# Designing a nanobody against a bacterial RidA family protein

Target, a RidA family protein: MKHFSDVIEQFRRGLCPLLFLISAGAIADPAQRSVIDTPNAPAAKGPYSQAIKYGDLLFIAGQLPVDPQTNEWVGGKIEDQTRRVLENIKAILAANGMKMANVVSTTVYLRDFAEFQRMNAVYAEYFTAAPPARVTVPSPLPGDMLIEISAIAGR

Starting nanobody, numbered sequentially rather than by an antibody scheme: QVQLVETGGGLVQAGGSLRLSCATSGFIVKYRNVGWYRQAPGKERELVASILPFDILAYADSVKGRFTISRDNAKNTISLEMNSLKPDDTAVYYCNIQPTRPGAKRNWGQGTQVTVSS

In silico complex, binder last:
């Protein structure tokens, strides 16, 4: 019993400092999940974040064709609205030190699928080599807006 | 019961300014999609300006850069600031709140007359 207790105490003493070091090293970095919020993209006006950084990933909220300085819908043709949406995504990426090439996944919501090819023409200007995985879905959108895009980026 | 009372209309010279106000009761404007509409003689009622989901502002092309829609959540009011007024802006102006149920009828007030003389 005494020798067994001594062995357990020796093991606990050796583990106690190691457990403190392991626990400190095992504690998740407090910046592991953080909010990204830039004035160069439309502010989040509800119970969501503009973007969330989680480890090496950036989750970008759905972007609408809204001017970030005025918070106004830009209107115009699908090309104008697609360009505004992608500029908003670009600005959010830049706030996290990322570029369009870091985007690995997009979800495209289109009001009218007949505009798919015209949307694609603008989209291709922003995603040239190794474009992200994508889904494109017809969907109602706020007011008469034509397009919304959400994105996931990674390092 | 939603009640909407438009005020602030009147006669103004071209290039002048007016500020319309909409007093609302029965709902909190902070949580609603709101708009200003106008109807000129012999024409259909048209959207002038609105606050959309996520507080996105939308303006008719004919008023963009001249008109500003806003809301005051503390006073439960909706405003339309109208600058650089033109004779073509002459109309009865109405505020309205988008119904929460699909297909529900809109409740229109009496509106406020805006007359812009050259």
């Amino acid at each position: 019993m005494k020798h067994f207790s001594d062995v357990i105490e020796q093991f606990r003493r050796g583990l106690c400092p190691l457990l403190f070091l392991i626990s400190a090293g095992a504690i998740a970095d407090p910046a592991q999940r953080s909010v990204i919020d830039t004035p160069n993209a439309p502010a989040a006006k509800g119970p969501y974040s503009q973007a969330i950084k989680y480890g090496d990933l950036l989750f970008i909220a759905g972007q609408l064709p809204v001017d970030p300085q005025t918070n106004e819908w830009v209107g115009g043709k699908i090309e104008d609205q697609t360009r505004r949406v992608l500029e908003n995504i670009k600005a959010i990426l830049a706030a996290n030190g990322m570029k369009m090439a870091n985007v690995v996944s997009t979800t495209v919501y289109l009001r009218d699928f007949a505009e798919f090819q015209r949307m694609n023409a603008v989209y291709a200007e922003y995603f040239t080599a190794a474009p992200p995985a994508r889904v494109t879905v017809p969907s109602p959108l706020p007011g008469d807006m034509l397009i919304e895009i959400s994105a996931i980026a990674g390092r | 019961q939603v009640q909407l009372v438009e005020t602030g209309g009147g006669l103004v010279q071209a290039g002048g300014s007016l500020r319309l106000s909409c007093a609302t009761s029965g709902f909190i404007v902070k949580y609603r999609n709101v708009g200003w509409y106008r109807q000129a003689p012999g024409k259909e009622r048209e959207l002038v300006a609105s606050i959309l989901p996520f507080d996105i502002l939308a303006y008719a092309d004919s008023v963009k850069g001249r008109f500003t829609i806003s809301r005051d959540n503390a006073k439960n009011t909706i405003s339309l600031e109208m600058n650089s007024l033109k004779p073509d802006d002459t109309a009865v102006y109405y505020c309205n709140i988008q119904p929460t149920r699909p297909g529900a009828k809109r409740n229109w007030g009496q509106g406020t007359q805006v007359t812009v003389s050259s």

Every structure and binding effect described here is a computed prediction, not a measurement.

## The CDR2 contacts

Q: Round 1 mutates the binder's Leu52 to Val and Phe54 to Ile. In the starting design, our template, Leu52 rests against target Gly143, and Phe54 against target Tyr48 and Leu64. Does the pair improve recognition of the target?

A: No, predicted recognition worsens sharply, and no reliable bound arrangement emerges. Both replacements are smaller and branch near the backbone, so either may fall short of its partners.

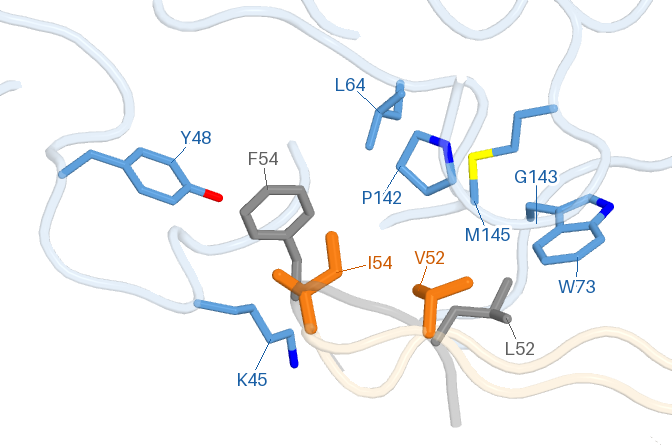
Leu52 to Val and Phe54 to Ile near target Tyr48, Leu64 and Gly143, with old side chains gray, new ones orange and target residues blue. Only one of the repeated predictions is pictured each time, with dashes for its possible hydrogen bonds; some don't hold up in repeat predictions, and the text doesn't count them.

Q: Round 2 changes Phe54 to Leu and Ile56 to Met. Phe54 meets target Tyr48 and Leu64, while Ile56 nestles among target Val66, Trp73 and Met145. Does this variant bind more tightly than the template?

A: No, it is predicted to bind far less tightly, and its placement is uncertain. Both positions stay hydrophobic, which suggests that shape matters too.

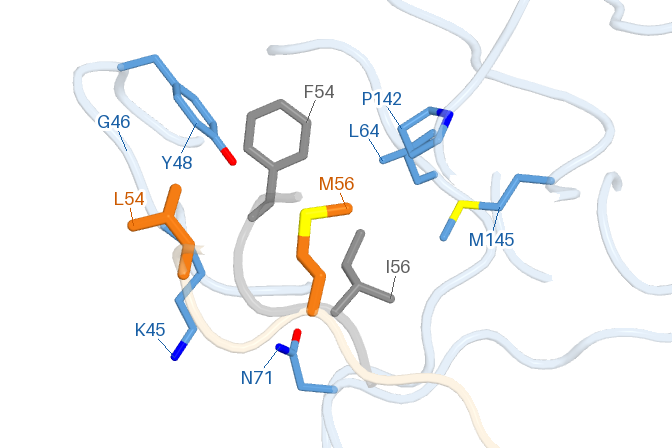
Phe54 to Leu and Ile56 to Met, overlaid on the template's pose, near target Tyr48, Leu64 and Met145.

Q: Round 3 changes Ile56 to Thr and Leu57 to Gly. Ile56 occupies that nonpolar target patch; Leu57 touches target Glu72 and hydrogen-bonds, backbone to backbone, with target Asn71 and Trp73. Would this be a stronger or weaker candidate?

A: Much weaker, the prediction suggests, with no convincing complex. Threonine brings a hydroxyl into greasy surroundings, and glycine may loosen the paired backbone.

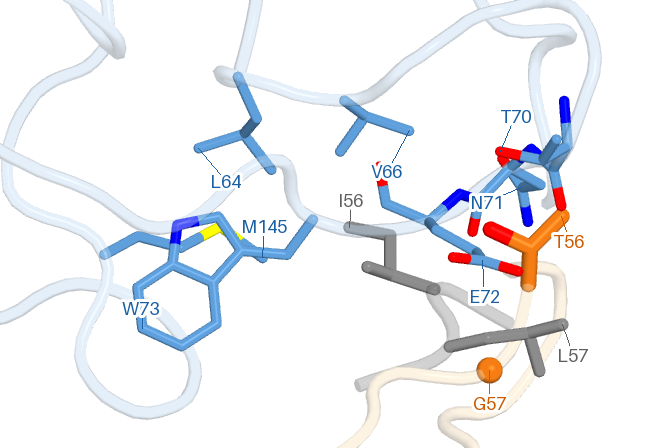
Ile56 to Thr and Leu57 to Gly, overlaid on the template's pose, near target Val66, Asn71, Glu72 and Trp73.

Q: Round 4 changes only Asp55 to Asn. The aspartate lies against target Lys45 and makes a backbone hydrogen bond to target Asn71. What happens to the thermodynamic favourability of binding?

A: It drops steeply in the prediction, leaving no dependable pose. Asparagine is similar in size but neutral, so attraction to the positive lysine may matter.

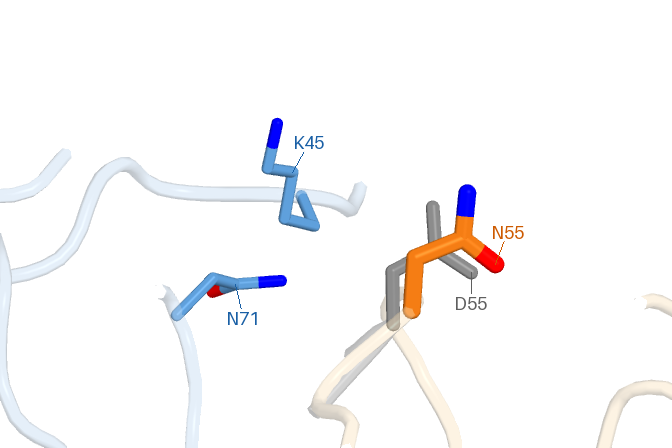
Asp55 to Asn beside target Lys45 and Asn71.

Q: Round 5 changes Ile56 to Leu and Tyr59 to Val. Ile56 contacts target Val66, Trp73 and Met145, and Tyr59 leans on target Glu72. Is this favourable or unfavourable for binding?

A: Strongly unfavourable, as computed; the binder finds no clear position. Leucine's different branching or the loss of tyrosine's broad ring could be responsible.

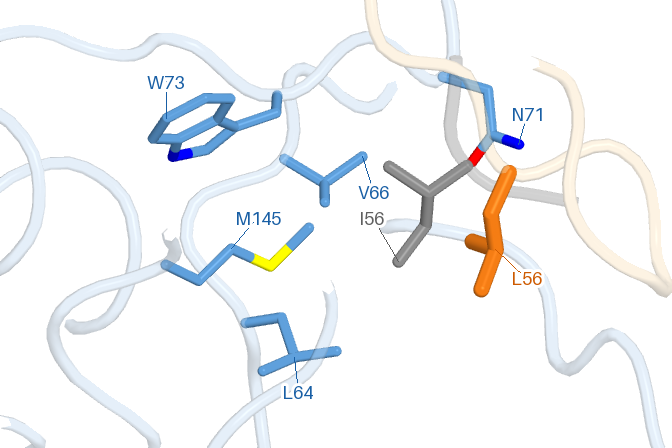
Ile56 to Leu, overlaid on the template's pose, near target Val66, Trp73 and Met145.

Q: Round 6 changes Leu52 to Phe, Phe54 to Trp, Asp55 to Pro and Ile56 to Thr. The originals touch target Gly143, Tyr48 and Leu64, Lys45 and Asn71, and the patch around Val66, respectively. Does recognition improve?

A: No, modelled recognition is far worse, with no trustworthy pose. Larger rings may crowd the site, while proline removes a charge and a backbone NH, but these effects cannot be separated.

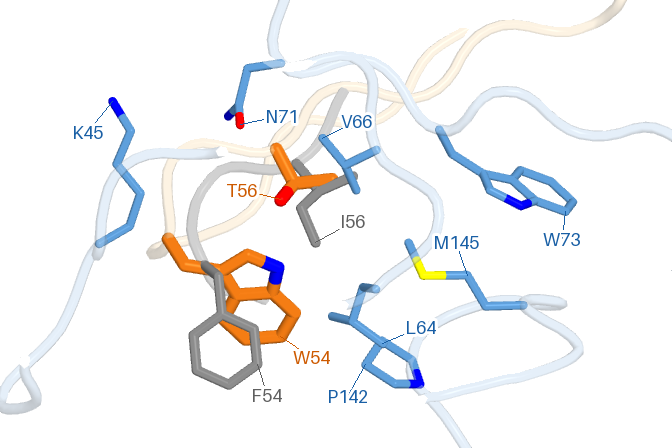
Phe54 to Trp and Ile56 to Thr, overlaid on the template's pose, near target Leu64, Val66 and Trp73.

Q: Round 7 alters the same positions, with the same original contacts: Leu52 to Asn, Phe54 to Leu, Asp55 to Glu and Ile56 to Asn. Does this variant bind more tightly than the template?

A: No, expected binding is much looser, and the complex is poorly defined. Putting polar amides in place of two hydrophobic contacts is a plausible cause.

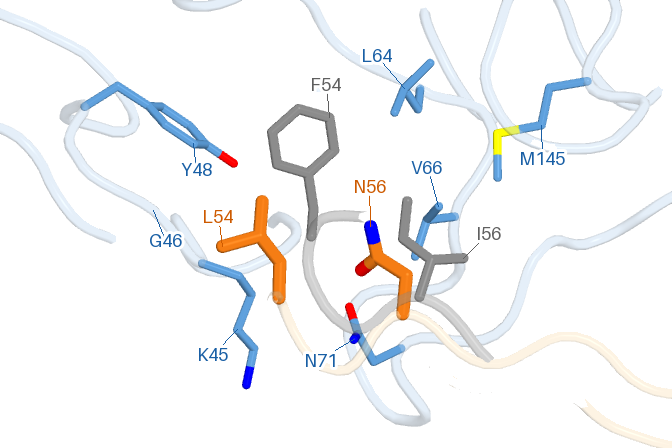
Phe54 to Leu and Ile56 to Asn, overlaid on the template's pose, near target Tyr48, Leu64 and Val66.

Q: Round 8 changes Asp55 to Glu alone, where the aspartate touches target Lys45 and bonds through the backbone to target Asn71. Is this a stronger or weaker candidate?

A: Stronger, by prediction, and it becomes the template. The contacts are unchanged, so they do not explain the gain; perhaps the longer side chain brings its charge to the lysine more comfortably. A helpful mutation can evidently hide within a poor combination, as in round 7.

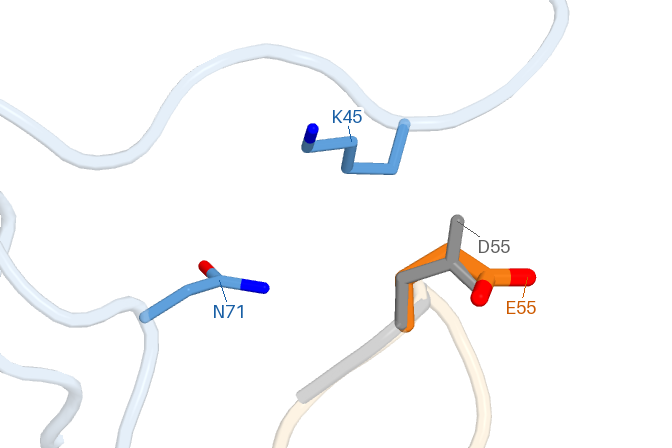
Asp55 to Glu beside target Lys45 and Asn71.

Q: Round 9 changes Phe54 to Ile and Tyr59 to Asn. The two rings rest on target Tyr48 and Leu64, and on target Glu72, respectively. How does the favourability of binding respond?

A: The computed favourability falls a long way, and no credible pose remains. Losing either ring's packing surface could account for it.

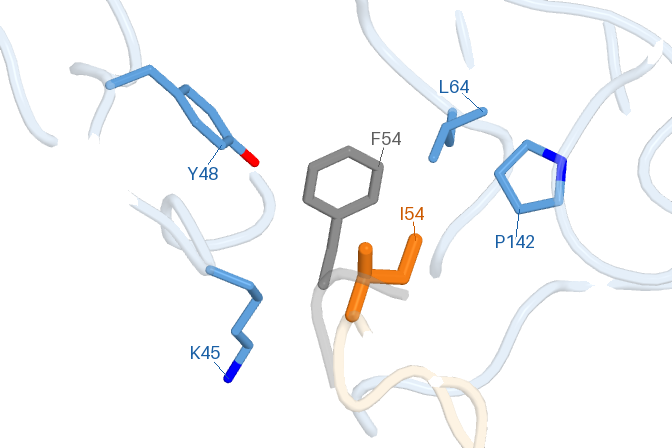
Phe54 to Ile near target Tyr48 and Leu64.

## The loops facing target Lys45, Tyr48 and Pro142

Q: Round 10 changes Asn33 to Ser, Pro53 to Ile, Phe54 to Asp and Gln98 to Glu. Pro53 touches target Pro142, and Phe54 target Tyr48 and Leu64; Asn33 in CDR1 and Gln98 in CDR3 have no lasting target contact. Is this favourable or unfavourable?

A: Favourable in the prediction, so all four mutations enter the template. Ile53 keeps the Pro142 contact. Asp54 gives up Leu64 but touches Lys45 and Tyr48, hydrogen-bonds to Tyr48 and gains a backbone bond to target Asn71. The binder's Ala58 now meets target Trp73, while Ser33 and Glu98 form no steady contacts. The new polar bonds may compensate for the ring, though no single mutation can be credited.

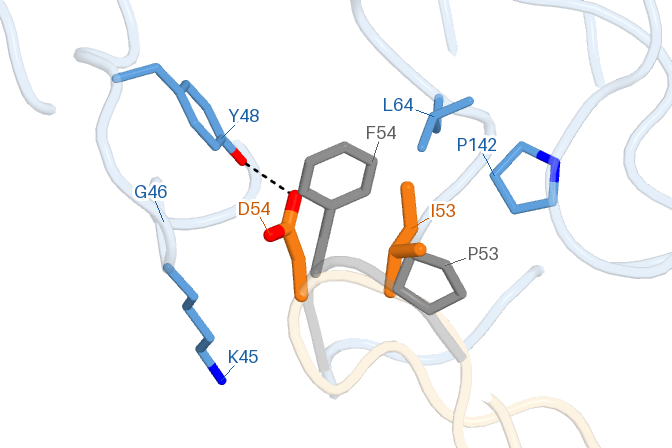
Pro53 to Ile and Phe54 to Asp near target Lys45, Tyr48 and Pro142.

Q: Round 11 changes Asp54 to Tyr and Pro99 to Asp. Asp54 engages target Lys45, Tyr48 and Asn71; Pro99, in CDR3, has no persistent partner on the target. Does recognition improve?

A: Yes, predicted recognition improves, and both mutations join the template. Tyr54 loses the hydrogen bond to Tyr48, but packs against Lys45, Tyr48 and target Leu64 while retaining the backbone bond to Asn71. Broader packing is a likely reason, although Asp99, also without steady contact, could contribute indirectly.

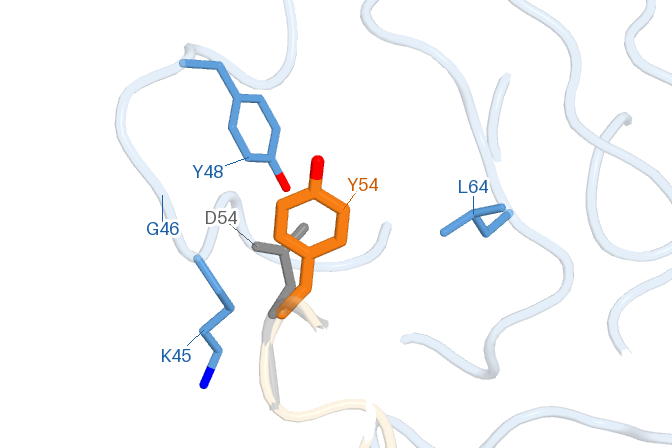
Asp54 to Tyr near target Lys45, Tyr48 and Leu64.

Q: Round 12 changes Glu55 to Tyr. The glutamate sits against target Lys45, with a backbone bond to target Asn71. Does the variant bind more tightly than the template?

A: No, less tightly according to the prediction. Tyrosine preserves both contacts, so the cost may come from losing the negative charge beside the lysine, consistent with round 4.

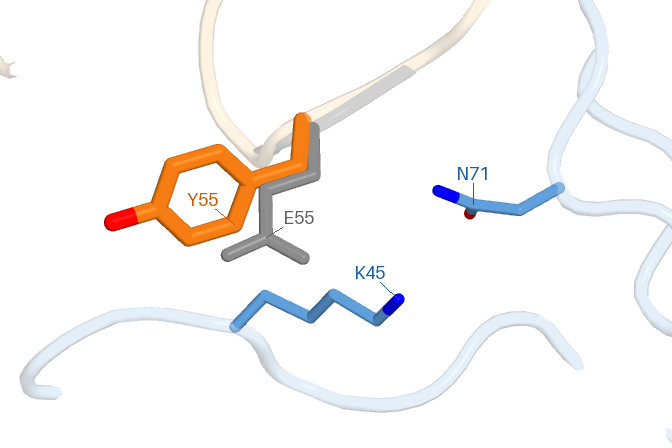
Glu55 to Tyr beside target Lys45 and Asn71.

Q: Round 13 changes Ile53 to Pro, Glu55 to Asp, Leu57 to Phe and Glu98 to Ile. Ile53 touches target Pro142, Glu55 target Lys45 and Asn71, and Leu57 target residues 71 to 73; Glu98 just grazes target Gly143. Stronger candidate or weaker?

A: Much weaker, as modelled. Pro53 and Phe57 keep their predecessors' contacts, and Ile98 has no steady one. Asp55 holds Asn71 but slips off Lys45, and the binder's Tyr54 loses its backbone bond to Asn71. A shorter acid and a stiffer loop may together unsettle this region.

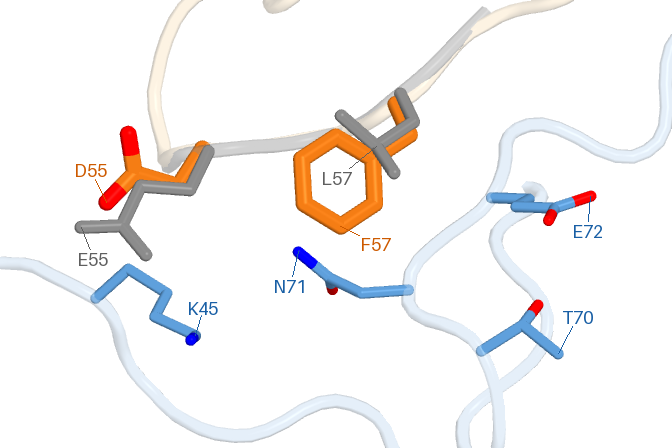
Glu55 to Asp and Leu57 to Phe near target Lys45, Asn71 and Glu72.

Q: Round 14 changes Lys30 to Ser and Tyr54 to Gly. Lys30, in CDR1, makes no stable target contact, whereas Tyr54 engages target Lys45, Tyr48, Leu64 and Asn71. What happens to the favourability of binding?

A: It is predicted to go down greatly. Ser30 also lacks a steady partner, Gly54 only brushes Lys45 and Asn71, and the binder's Ile56 loses target Trp73. Removing the ring probably strips away packing and lets the neighbouring loop residues shift.

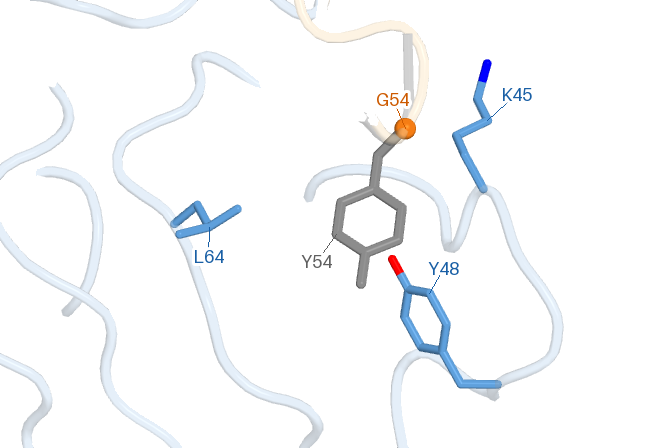
Tyr54 to Gly near target Lys45, Tyr48 and Leu64.

## The surface around target Trp73

Q: Round 15 changes Tyr54 to Asn and Ile56 to Leu. Tyr54 covers target Lys45, Tyr48 and Leu64 and bonds to Asn71; Ile56 meets target Val66, Trp73 and Met145. Favourable or unfavourable?

A: Very unfavourable in the calculation, which cannot place the binder with confidence. Asparagine offers neither tyrosine's ring nor aspartate's charge, and Leu56 may fit poorly, as suspected in round 5.

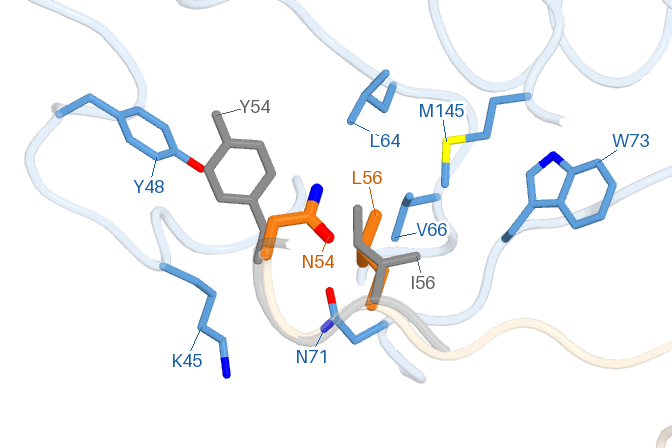
Tyr54 to Asn and Ile56 to Leu, overlaid on the template's pose, near target Tyr48, Val66 and Trp73.

Q: Round 16 changes Glu55 to Gly and Ile56 to Trp. Glu55 contacts target Lys45 and Asn71, and Ile56 the nonpolar target patch at Trp73. Does recognition improve?

A: No, computed recognition deteriorates badly, without a settled pose. Glycine discards the charge, and tryptophan may be too bulky for isoleucine's place.

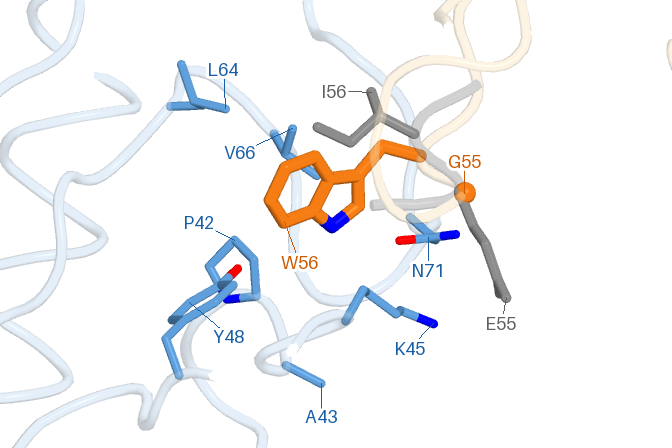
Glu55 to Gly and Ile56 to Trp near target Lys45, Val66 and Asn71.

Q: Round 17 changes Tyr54 to Asp, Ile56 to Val, Leu57 to Met and Tyr59 to Asp. The originals span target Lys45, Tyr48, Leu64, Val66, Met145 and residues 71 to 73. Is binding tighter than the template's?

A: No, predicted binding is far weaker, and no pose is persuasive. Asp54 was accommodated in round 10, so suspicion also falls on the others: Val56 may underfill its patch, and Asp59 may repel target Glu72.

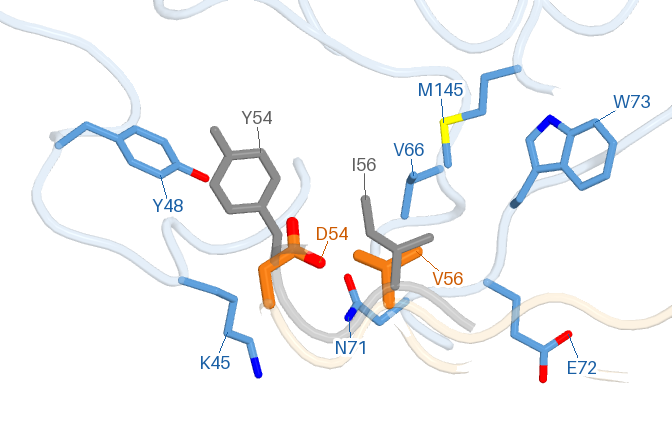
Tyr54 to Asp and Ile56 to Val, overlaid on the template's pose, near target Lys45, Tyr48, Val66 and Trp73.

Q: Round 18 changes Tyr59 to Thr, where the tyrosine rests against target Glu72. Would this be a stronger or weaker candidate?

A: Weaker, the model suggests. Thr59 hydrogen-bonds to Glu72, but the ring's packing disappears, as does the contact between the binder's Ala58 and target Trp73. The new bond apparently does not repay those losses.

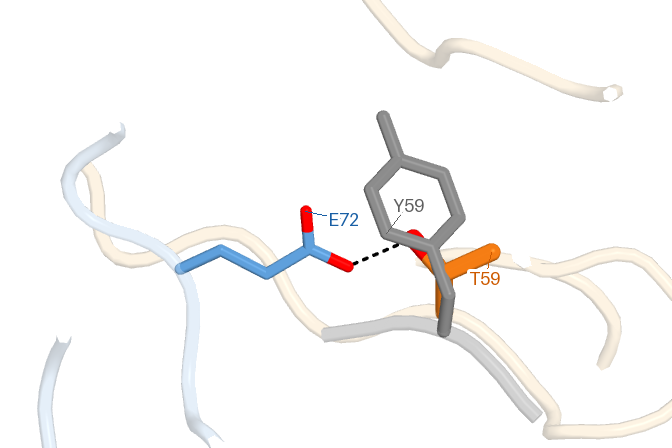
Tyr59 to Thr beside target Glu72.

## The whole interface

The best design is the template from round 11. It carries Asn33 to Ser, Pro53 to Ile, Phe54 to Tyr, Asp55 to Glu, Gln98 to Glu and Pro99 to Asp. It is predicted to bind far better than the start, with moderate confidence in its interface.

Final nanobody: QVQLVETGGGLVQAGGSLRLSCATSGFIVKYRSVGWYRQAPGKERELVASILIYEILAYADSVKGRFTISRDNAKNTISLEMNSLKPDDTAVYYCNIEDTRPGAKRNWGQGTQVTVSS

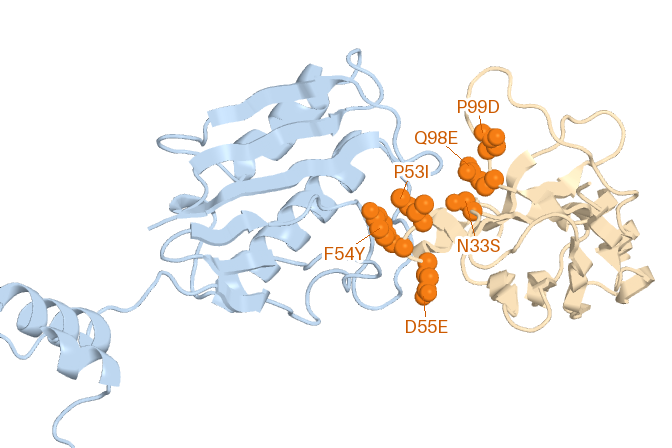
The final complex, with the target pale blue, the binder pale orange and side chains that differ from the start as orange spheres.

The predictions favor an interface carried by CDR2 residues 52 to 59, pressed against the target's loops. Position 54 does best with tyrosine spanning target Lys45, Tyr48 and Leu64, though aspartate can serve through polar bonds. Position 55 prefers a negative charge beside Lys45, especially glutamate. Position 56 appears to need isoleucine against target Val66, Trp73 and Met145: every variant replacing it fared far worse, although each carried other mutations too.

Around this core, the favored design keeps nonpolar Leu52 and Ile53 against target Gly143 and Pro142, Ala58 against Trp73, and aromatic Tyr59 against Glu72. Backbone hydrogen bonds link positions 54, 55 and 57 to target Asn71, and 57 to Trp73. The predictions argue against neutralizing position 55, cutting position 54 down to glycine, reshaping position 56, or trading the ring at 59 for a small side chain, even one that gains a hydrogen bond.